# Fitting a helical minibinder to a MutT/NUDIX protein

A binding site made largely of loops poses a mixed chemical problem: a partner must cover aromatic and aliphatic side chains while accommodating the charges and exposed backbone beside them. The site considered here, on a MutT/NUDIX family protein from the Parcubacteria group, presented that problem to a 67-residue minibinder.

Target sequence: METVTRIAGVIIQDEKMLMVLGKYQELWTPGGRIEPGETDEACLKRELKEEMGVELLSCKFFKEYTNPSFYHPERTTIERIYIAKVSGQIKPASEIRDFVWLCKEDFENKKYLMIGSDQEKLIPDLIKAGIW

Starting binder: MTEEEEEQKRQTKILLAIAEAAQSVRTNEEAEAFIEEIKEILKNDDPEFVEFAVGLARQKLYNVLNQ

Backbone model:
Amino acid sequence: METVTRIAGVIIQDEKMLMVLGKYQELWTPGGRIEPGETDEACLKRELKEEMGVELLSCKFFKEYTNPSFYHPERTTIERIYIAKVSGQIKPASEIRDFVWLCKEDFENKKYLMIGSDQEKLIPDLIKAGIW
Amino acid sequence: MTEEEEEQKRQTKILLAIAEAAQSVRTNEEAEAFIEEIKEILKNDDPEFVEFAVGLARQKLYNVLNQ
């Protein structure tokens, strides 16, 4: 079974979690596929800069999640999650992807569709850990 | 609201409904039937959207069945 590794960052500011919007208004944790020779931190730094125009200040490994790959269910996606702090201003969507600051109330009311195991596993784990 | 915006809202509503309905699935046989039902209901929809909807359903079913 083939595996693909994705590195993603949980960014919480003012009790809201930064999420990237996809084509169908679904929420993704910011991040991307690790490239050959990259460390997890280097990958996260690159992806956050590319997607949001922000600088990674620090990150700490939180947990790893496994899902069938979205378009290729015969492949497995391993998502390694880091709690991240960033600096810089998130740039307008015209040059960078659209985003949402997700509040707990909107999460609890299921206002947004969430990809992977974010809704079922990641966010509950973050709440249980006292991180969110 | 443009026709594009109305279609996007329709698509998002369908995907939210799929994600919610997947939470009630309990067996692999039910999961297979759920996927086939989605394909049948959406058979005349945009193929790219159908592919996304099926992918979403598979991920949600995986999470439900592997808790």

Binder helix 1 initially lay against target Y24, Q25 and L113. Helix 3 ran from target K23 and Y24, across F70, to the stretch from M114 to E120. All structures and binding changes described here were computational predictions, not experimental observations.

Each variant was built from, and compared with, the parent sequence, meaning the best design at that point. Substitutions always refer to the binder, and target residues are labelled as such.

## K60Y + Y62V + N63D

K60Y + Y62V + N63D, on helix 3, was predicted to diminish binding sharply. Tyrosine gave up K60's salt bridge to target E120 and its hydrogen bond to the target M114 backbone. V62 no longer reached target N67, and D63 lost asparagine's hold on target G116 and S117.

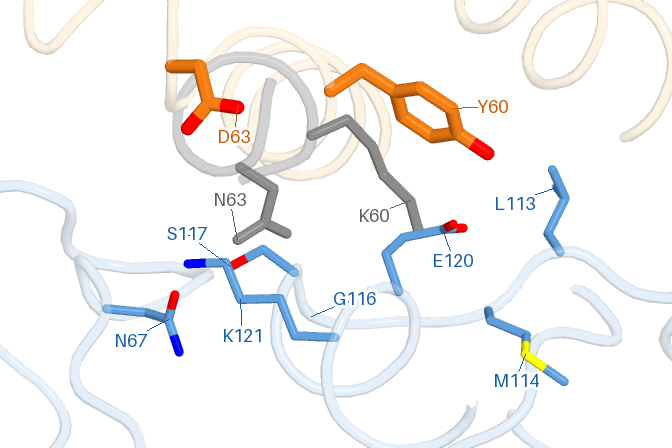
K60Y and N63D are shown near target M114, G116 and E120, with old side chains in gray, new ones in orange and target residues in blue. Here and below, any dashes link polar atoms that lie close in one sampled model; a bond that most other predictions lack is treated as absent in the text.

## Q23A + K60S + Y62F

The combination Q23A + K60S + Y62F was predicted to be harmless but brought no gain, so it was not kept. Binder Q23 had only grazed the target. Serine lost K60's polar contacts, and F62 retained target P68 but not N67. New contacts from binder F52 and Q59 to target I115 may have compensated.

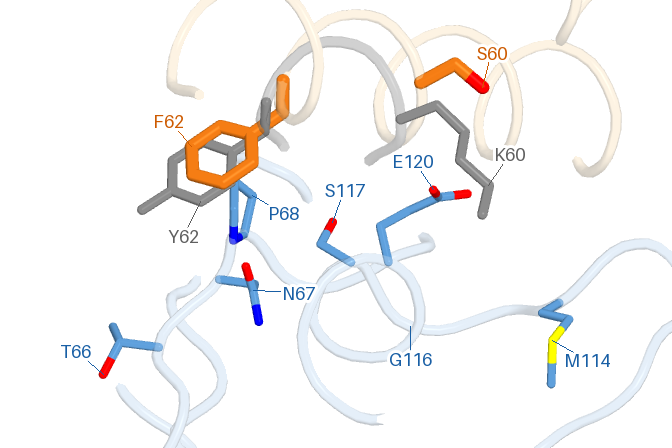
Y62F and K60S appear with target N67, P68, M114 and E120.

## Y62W + N63F

Y62W + N63F, near the end of helix 3, was predicted to boost binding. Tryptophan covered target N67 and P68, as tyrosine had. Phenylalanine surrendered N63's hydrogen bond to the target G116 backbone but spread across target N67, G116, S117, E120 and K121.

Even charged side chains offer nonpolar carbons for a ring to rest against, so broader packing plausibly outweighed the lost bond, although neither substitution was tested alone. Both were carried into the new parent sequence.

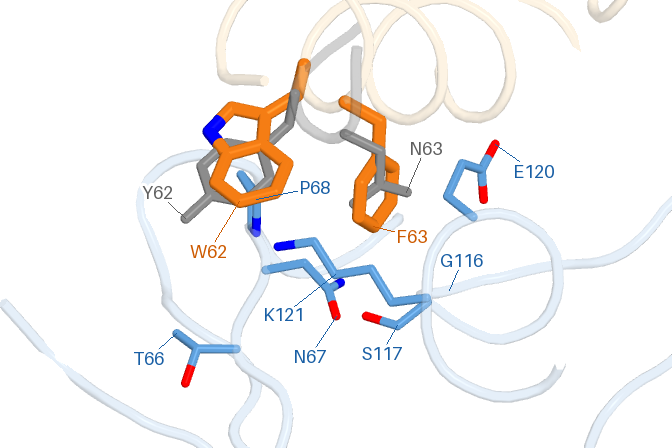
N63F and Y62W are shown among target N67, P68, S117, E120 and K121.

## Q59S + W62Y

Predicted binding diminished with Q59S + W62Y. Serine touched target F70 but was presumably too short to reproduce glutamine's hydrogen bond to the target G116 backbone. Y62 kept target P68 and lost N67, while the salt bridges from binder E20 and K60 also disappeared.

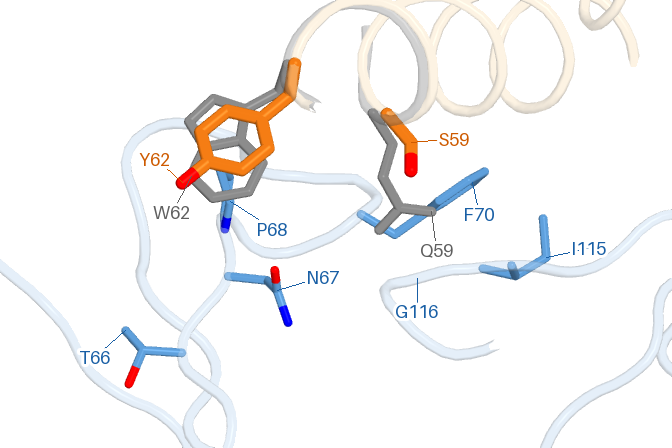
Q59S and W62Y appear beside target N67, P68, F70 and G116.

## G55N + R58A + Q59M

G55N + R58A + Q59M was predicted to be neutral, leaving the parent sequence unchanged. Methionine exchanged Q59's hydrogen bond for packing against target N67, P68, F70 and G116, while N55 bonded to the target F70 backbone. Alanine removed only a glancing contact with target P73, and binder E51 left target Y71. Gains and losses apparently balanced.

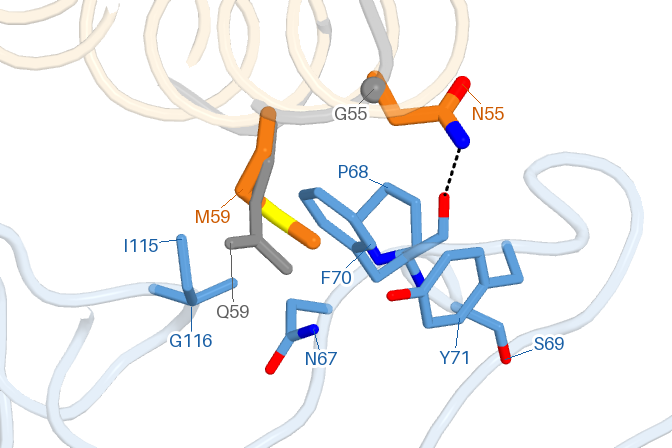
Q59M and G55N are drawn with target N67, P68, F70 and G116.

## L16M + F52M + L56W

L16M + F52M + L56W was predicted to be very harmful. Both methionines kept their predecessors' partners, and W56 added target M114 and I115 to leucine's contacts with target F70 and L113. However, binder L15 lost target Y24, and E20 lost its salt bridge. The bulky indole may have disturbed the fit despite touching more of the target.

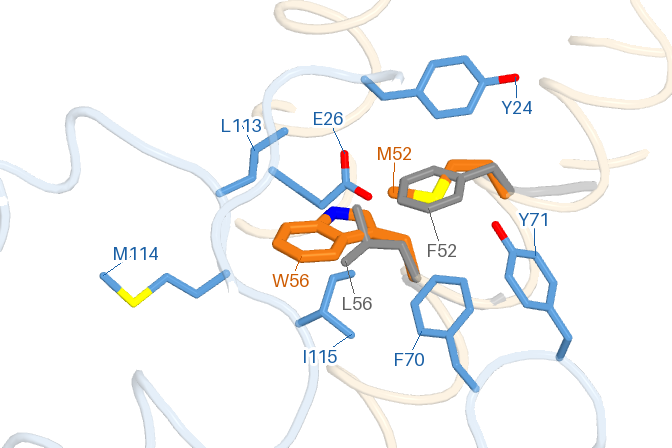
F52M and L56W are shown with target Y24, F70, L113 and I115.

## L15M + L16E + K60Q

Together, L15M + L16E + K60Q were predicted to diminish binding. M15 still met target Y24 and L113, but E16 abandoned leucine's contact with target L113, and Q60 reproduced none of lysine's polar bonds. A carboxylate probably made a poor replacement for leucine-to-leucine packing.

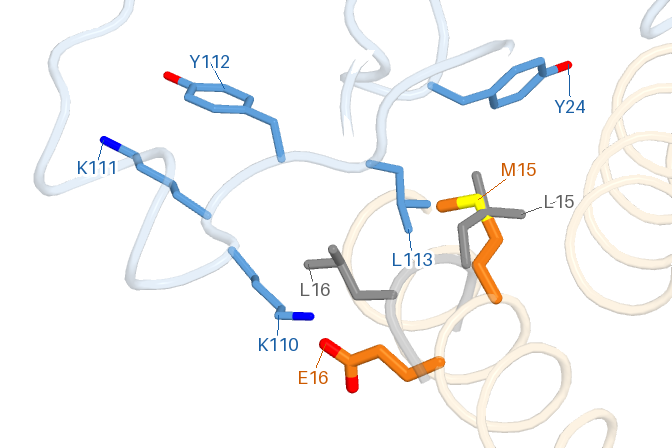
L15M and L16E appear near target Y24, K110 and L113.

## Q8Y + L16W + G55N

The variant Q8Y + L16W + G55N was predicted to be harmful. Y8 stayed against target Q25, W16 extended from target L113 along K110, K111 and Y112, and N55 again bonded to the target F70 backbone. Losses elsewhere may have outweighed these gains: binder T12, E20 and E51 parted from target Y24, K110 and Y71, respectively.

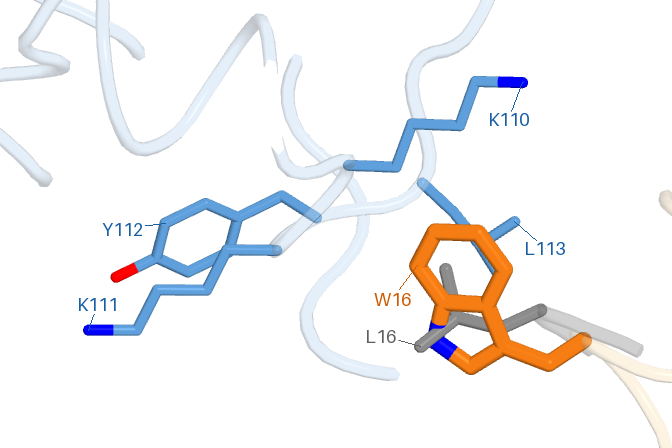
L16W is shown alongside target K110, K111, Y112 and L113.

## T12S + L56Y

T12S + L56Y was predicted to diminish binding greatly. On helix 1, serine lost threonine's hydrogen bond to the target Y24 backbone despite retaining a hydroxyl. Y56 met target F70 and L113 as leucine had, though its larger, polar-tipped ring may have suited that hydrophobic patch less well.

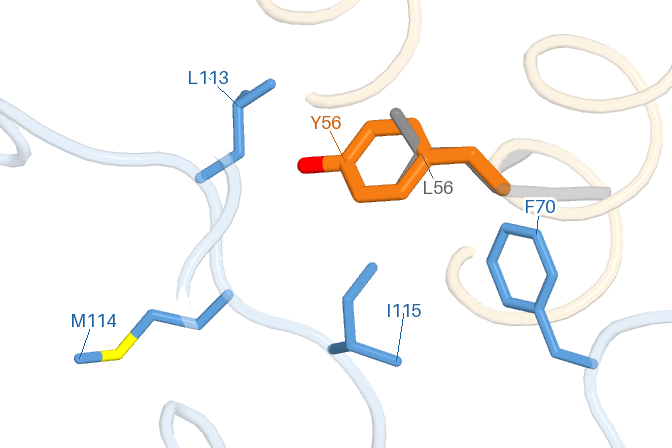
L56Y appears with target F70, L113, M114 and I115.

## L15E + F49M + L56G

L15E + F49M + L56G was predicted to be severely harmful, and the variant could not be placed reliably on the target. In the parent sequence, these positions together covered target Y24, F70 and L113. Introducing a charge and deleting a side chain probably undermined that hydrophobic surface, and glycine may also have loosened helix 3.

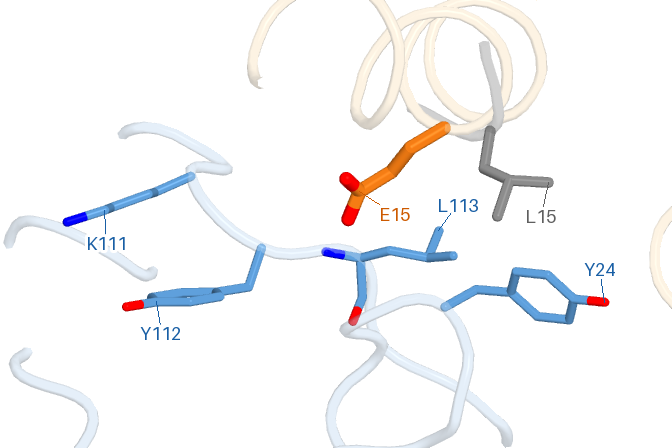
L15E is shown near target Y24 and L113, with the variant overlaid on the parent sequence's pose.

## E48Q + L56E

Predicted binding fell steeply with E48Q + L56E. No trustworthy arrangement of the complex emerged, so only the old contacts offered clues. Glutamine removed the charge that had paired with target K23, while glutamate put a charge where leucine had met target F70 and L113, a likely cost in lost hydration.

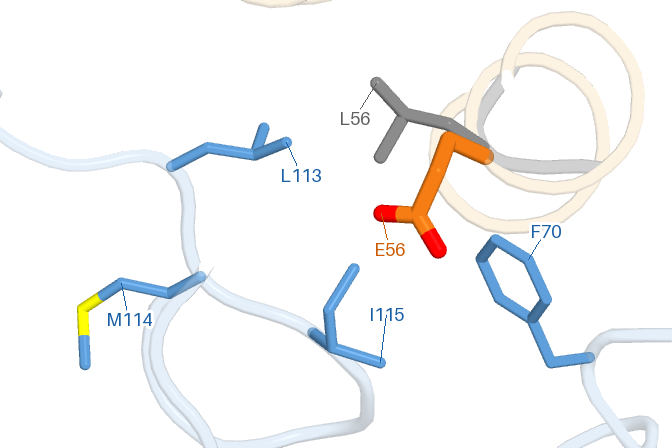
L56E appears near target F70 and L113, with the variant superimposed on the parent sequence's pose.

## L15I + E20D + E48Q

L15I + E20D + E48Q was predicted to be harmful. Isoleucine preserved leucine's partners, but the shorter D20 lost the salt bridge to target K110, and Q48 reduced the one with target K23 to a hydrogen bond. Weaker charge pairing was a plausible cause, though isoleucine's branching could also have mattered.

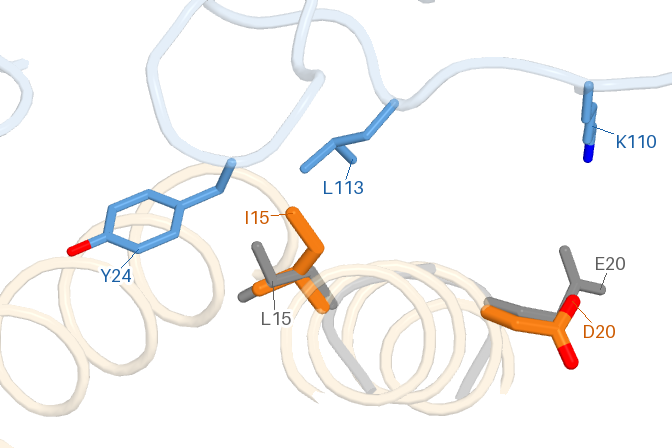
L15I and E20D are drawn beside target Y24, K110 and L113.

## Q8A + L56M + Q59K

Q8A + L56M + Q59K was predicted to diminish binding strongly. Alanine lost target Q25, whereas M56 kept leucine's partners and added target I115. K59 hydrogen-bonded to target N67 and the P68 backbone in place of target G116. These contacts did not readily explain so large a decline.

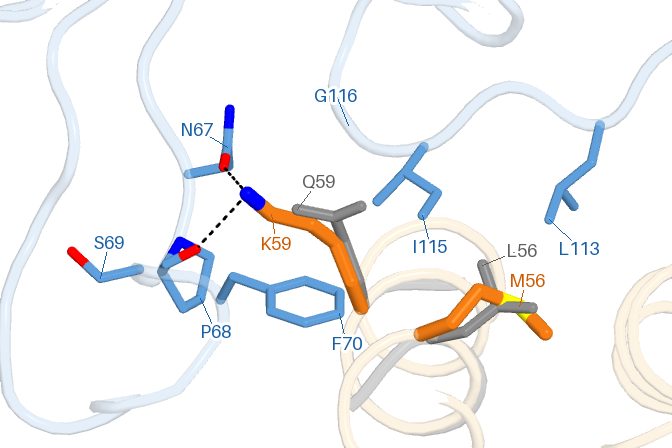
Q59K and L56M are shown among target N67, P68, F70 and I115.

## Q8N + Q59H + W62N

The prediction for Q8N + Q59H + W62N was a very harmful effect. N8 lost target Q25, and histidine moved position 59's backbone hydrogen bond from target G116 to P68. N62 merely brushed target P68, where tryptophan had covered both it and N67, so reduced packing probably contributed.

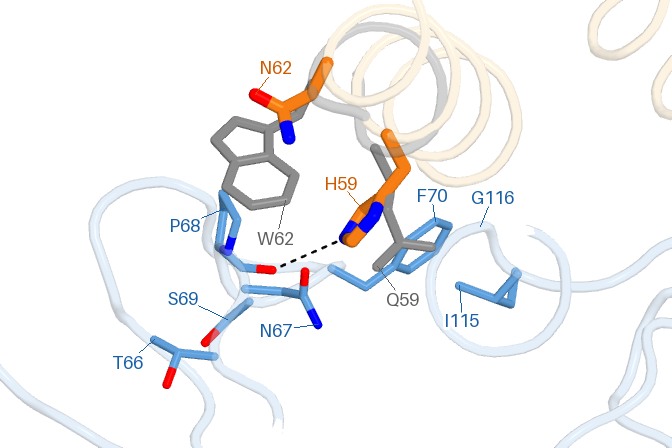
Q59H and W62N appear with target N67, P68, F70 and G116.

## L15F + F49M + Q59E

L15F + F49M + Q59E was predicted to be highly harmful, and the binder's placement became uncertain. Binder L15 and F49 had both rested against target Y24, so reshaping them may have spoiled that fit. Glutamate also lacked the hydrogen-bond donor that Q59 could offer the target backbone.

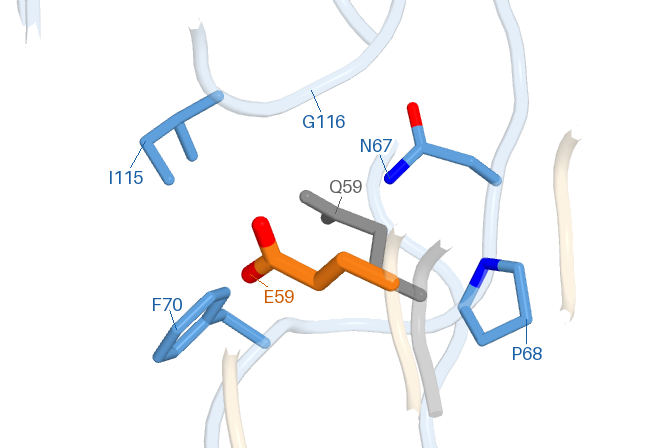
Q59E is drawn near target F70 and G116, with the variant laid over the parent sequence's pose.

## L16I + E51D + K60I

With L16I + E51D + K60I, binding was predicted to diminish substantially. I16 slipped off target L113, D51 scarcely reached target Y71, and I60 lost lysine's bonds to target M114 and E120. The first two changes suggested that similar chemistry need not preserve a contact when branching or length differs.

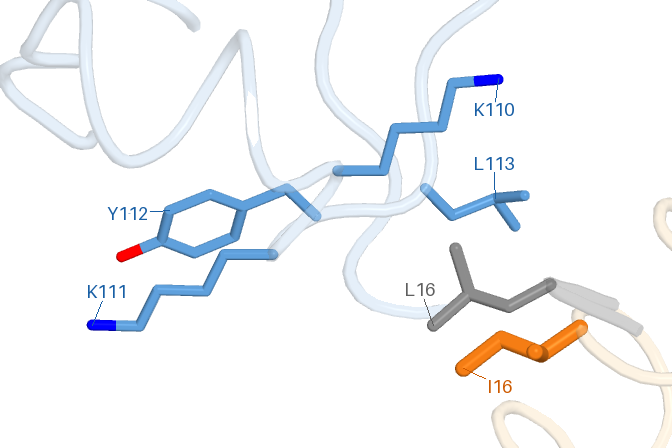
L16I appears beside target K110, K111, Y112 and L113.

## Q8L + I41D + G55A

Q8L + I41D + G55A was predicted to be helpful. Leucine kept Q8's contact with target Q25 and added Y24. Where glycine had only skimmed target F70, alanine's methyl group nestled against both F70 and Y71. Position 41, on helix 2, had no stable target partner before or after.

Modest additions of nonpolar surface, perhaps aided by alanine's preference for helices, could explain the gain, but no substitution was isolated. All three entered the parent sequence.

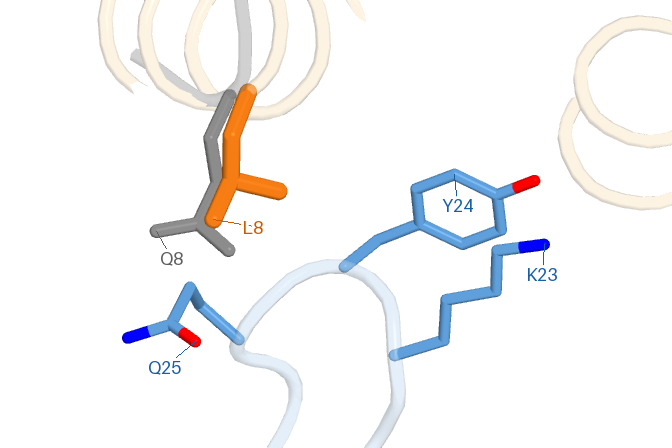
Q8L is shown with target K23, Y24 and Q25.

## L15R + E51D + F63V

L15R + E51D + F63V was predicted to diminish binding drastically. Of phenylalanine's broad footprint, valine retained only target E120, and D51 drew back from target Y71. R15 lost target Y24, as did binder L8 and T12, suggesting that both contacting helices had been compromised.

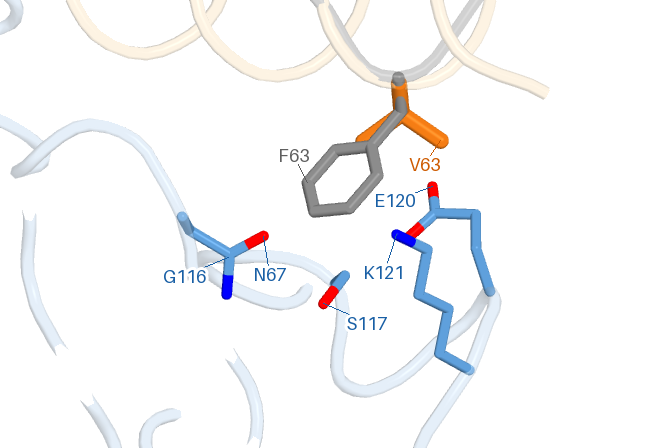
F63V appears among target N67, G116, S117, E120 and K121.

## T12V + L56Y

The pair T12V + L56Y was predicted to be harmful. Valine traded threonine's hydrogen bond for packing against target Q25 and L113. Y56 kept leucine's partners, but binder F63 lost target N67. The decline was milder than with T12S + L56Y, perhaps because of valine's packing, although the parent sequences also differed.

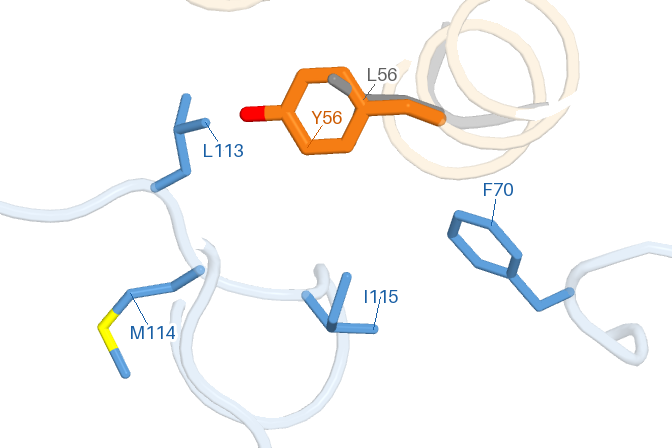
L56Y is drawn against target F70, L113, M114 and I115.

## The resulting design

The best design combined Y62W + N63F with Q8L + I41D + G55A. It had a confidently modelled interface and was predicted to bind far better than the starting binder.

Final sequence: MTEEEEELKRQTKILLAIAEAAQSVRTNEEAEAFIEEIKEDLKNDDPEFVEFAVALARQKLWFVLNQ

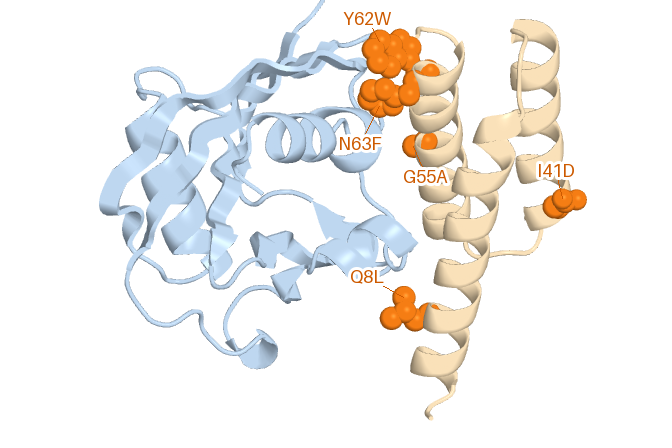
The whole final complex shows the target in pale blue and the binder in pale orange, with side chains that differ from the start as orange spheres.

## What this target wants from a binder

The predictions favored a closely fitted hydrophobic center, with binder L15, L16, F49, F52 and L56 covering target Y24, F70 and L113. Around it, they favored leucine at position 8, a small alanine at 55, and aromatic rings at 62 and 63, with F63 reaching toward target E120 and K121.

Polar contacts framed this packing. Binder T12, Q59 and K60 hydrogen-bonded to the target backbone, while binder E20, E48 and K60 paired with target K110, K23 and E120, respectively. Glutamate at 51 reached target Y71 better than aspartate. Some latitude existed, since K60S and Q59M each appeared in a neutral variant.

Because substitutions always came in groups, preferences at single positions remained inferences. The predictions most consistently disfavored replacing L15, L16 or L56, whether with charged, bulkier or similar residues. They also argued against shrinking positions 62 and 63 to small side chains, placing a charge at 59, or giving up the hydrogen bond from T12.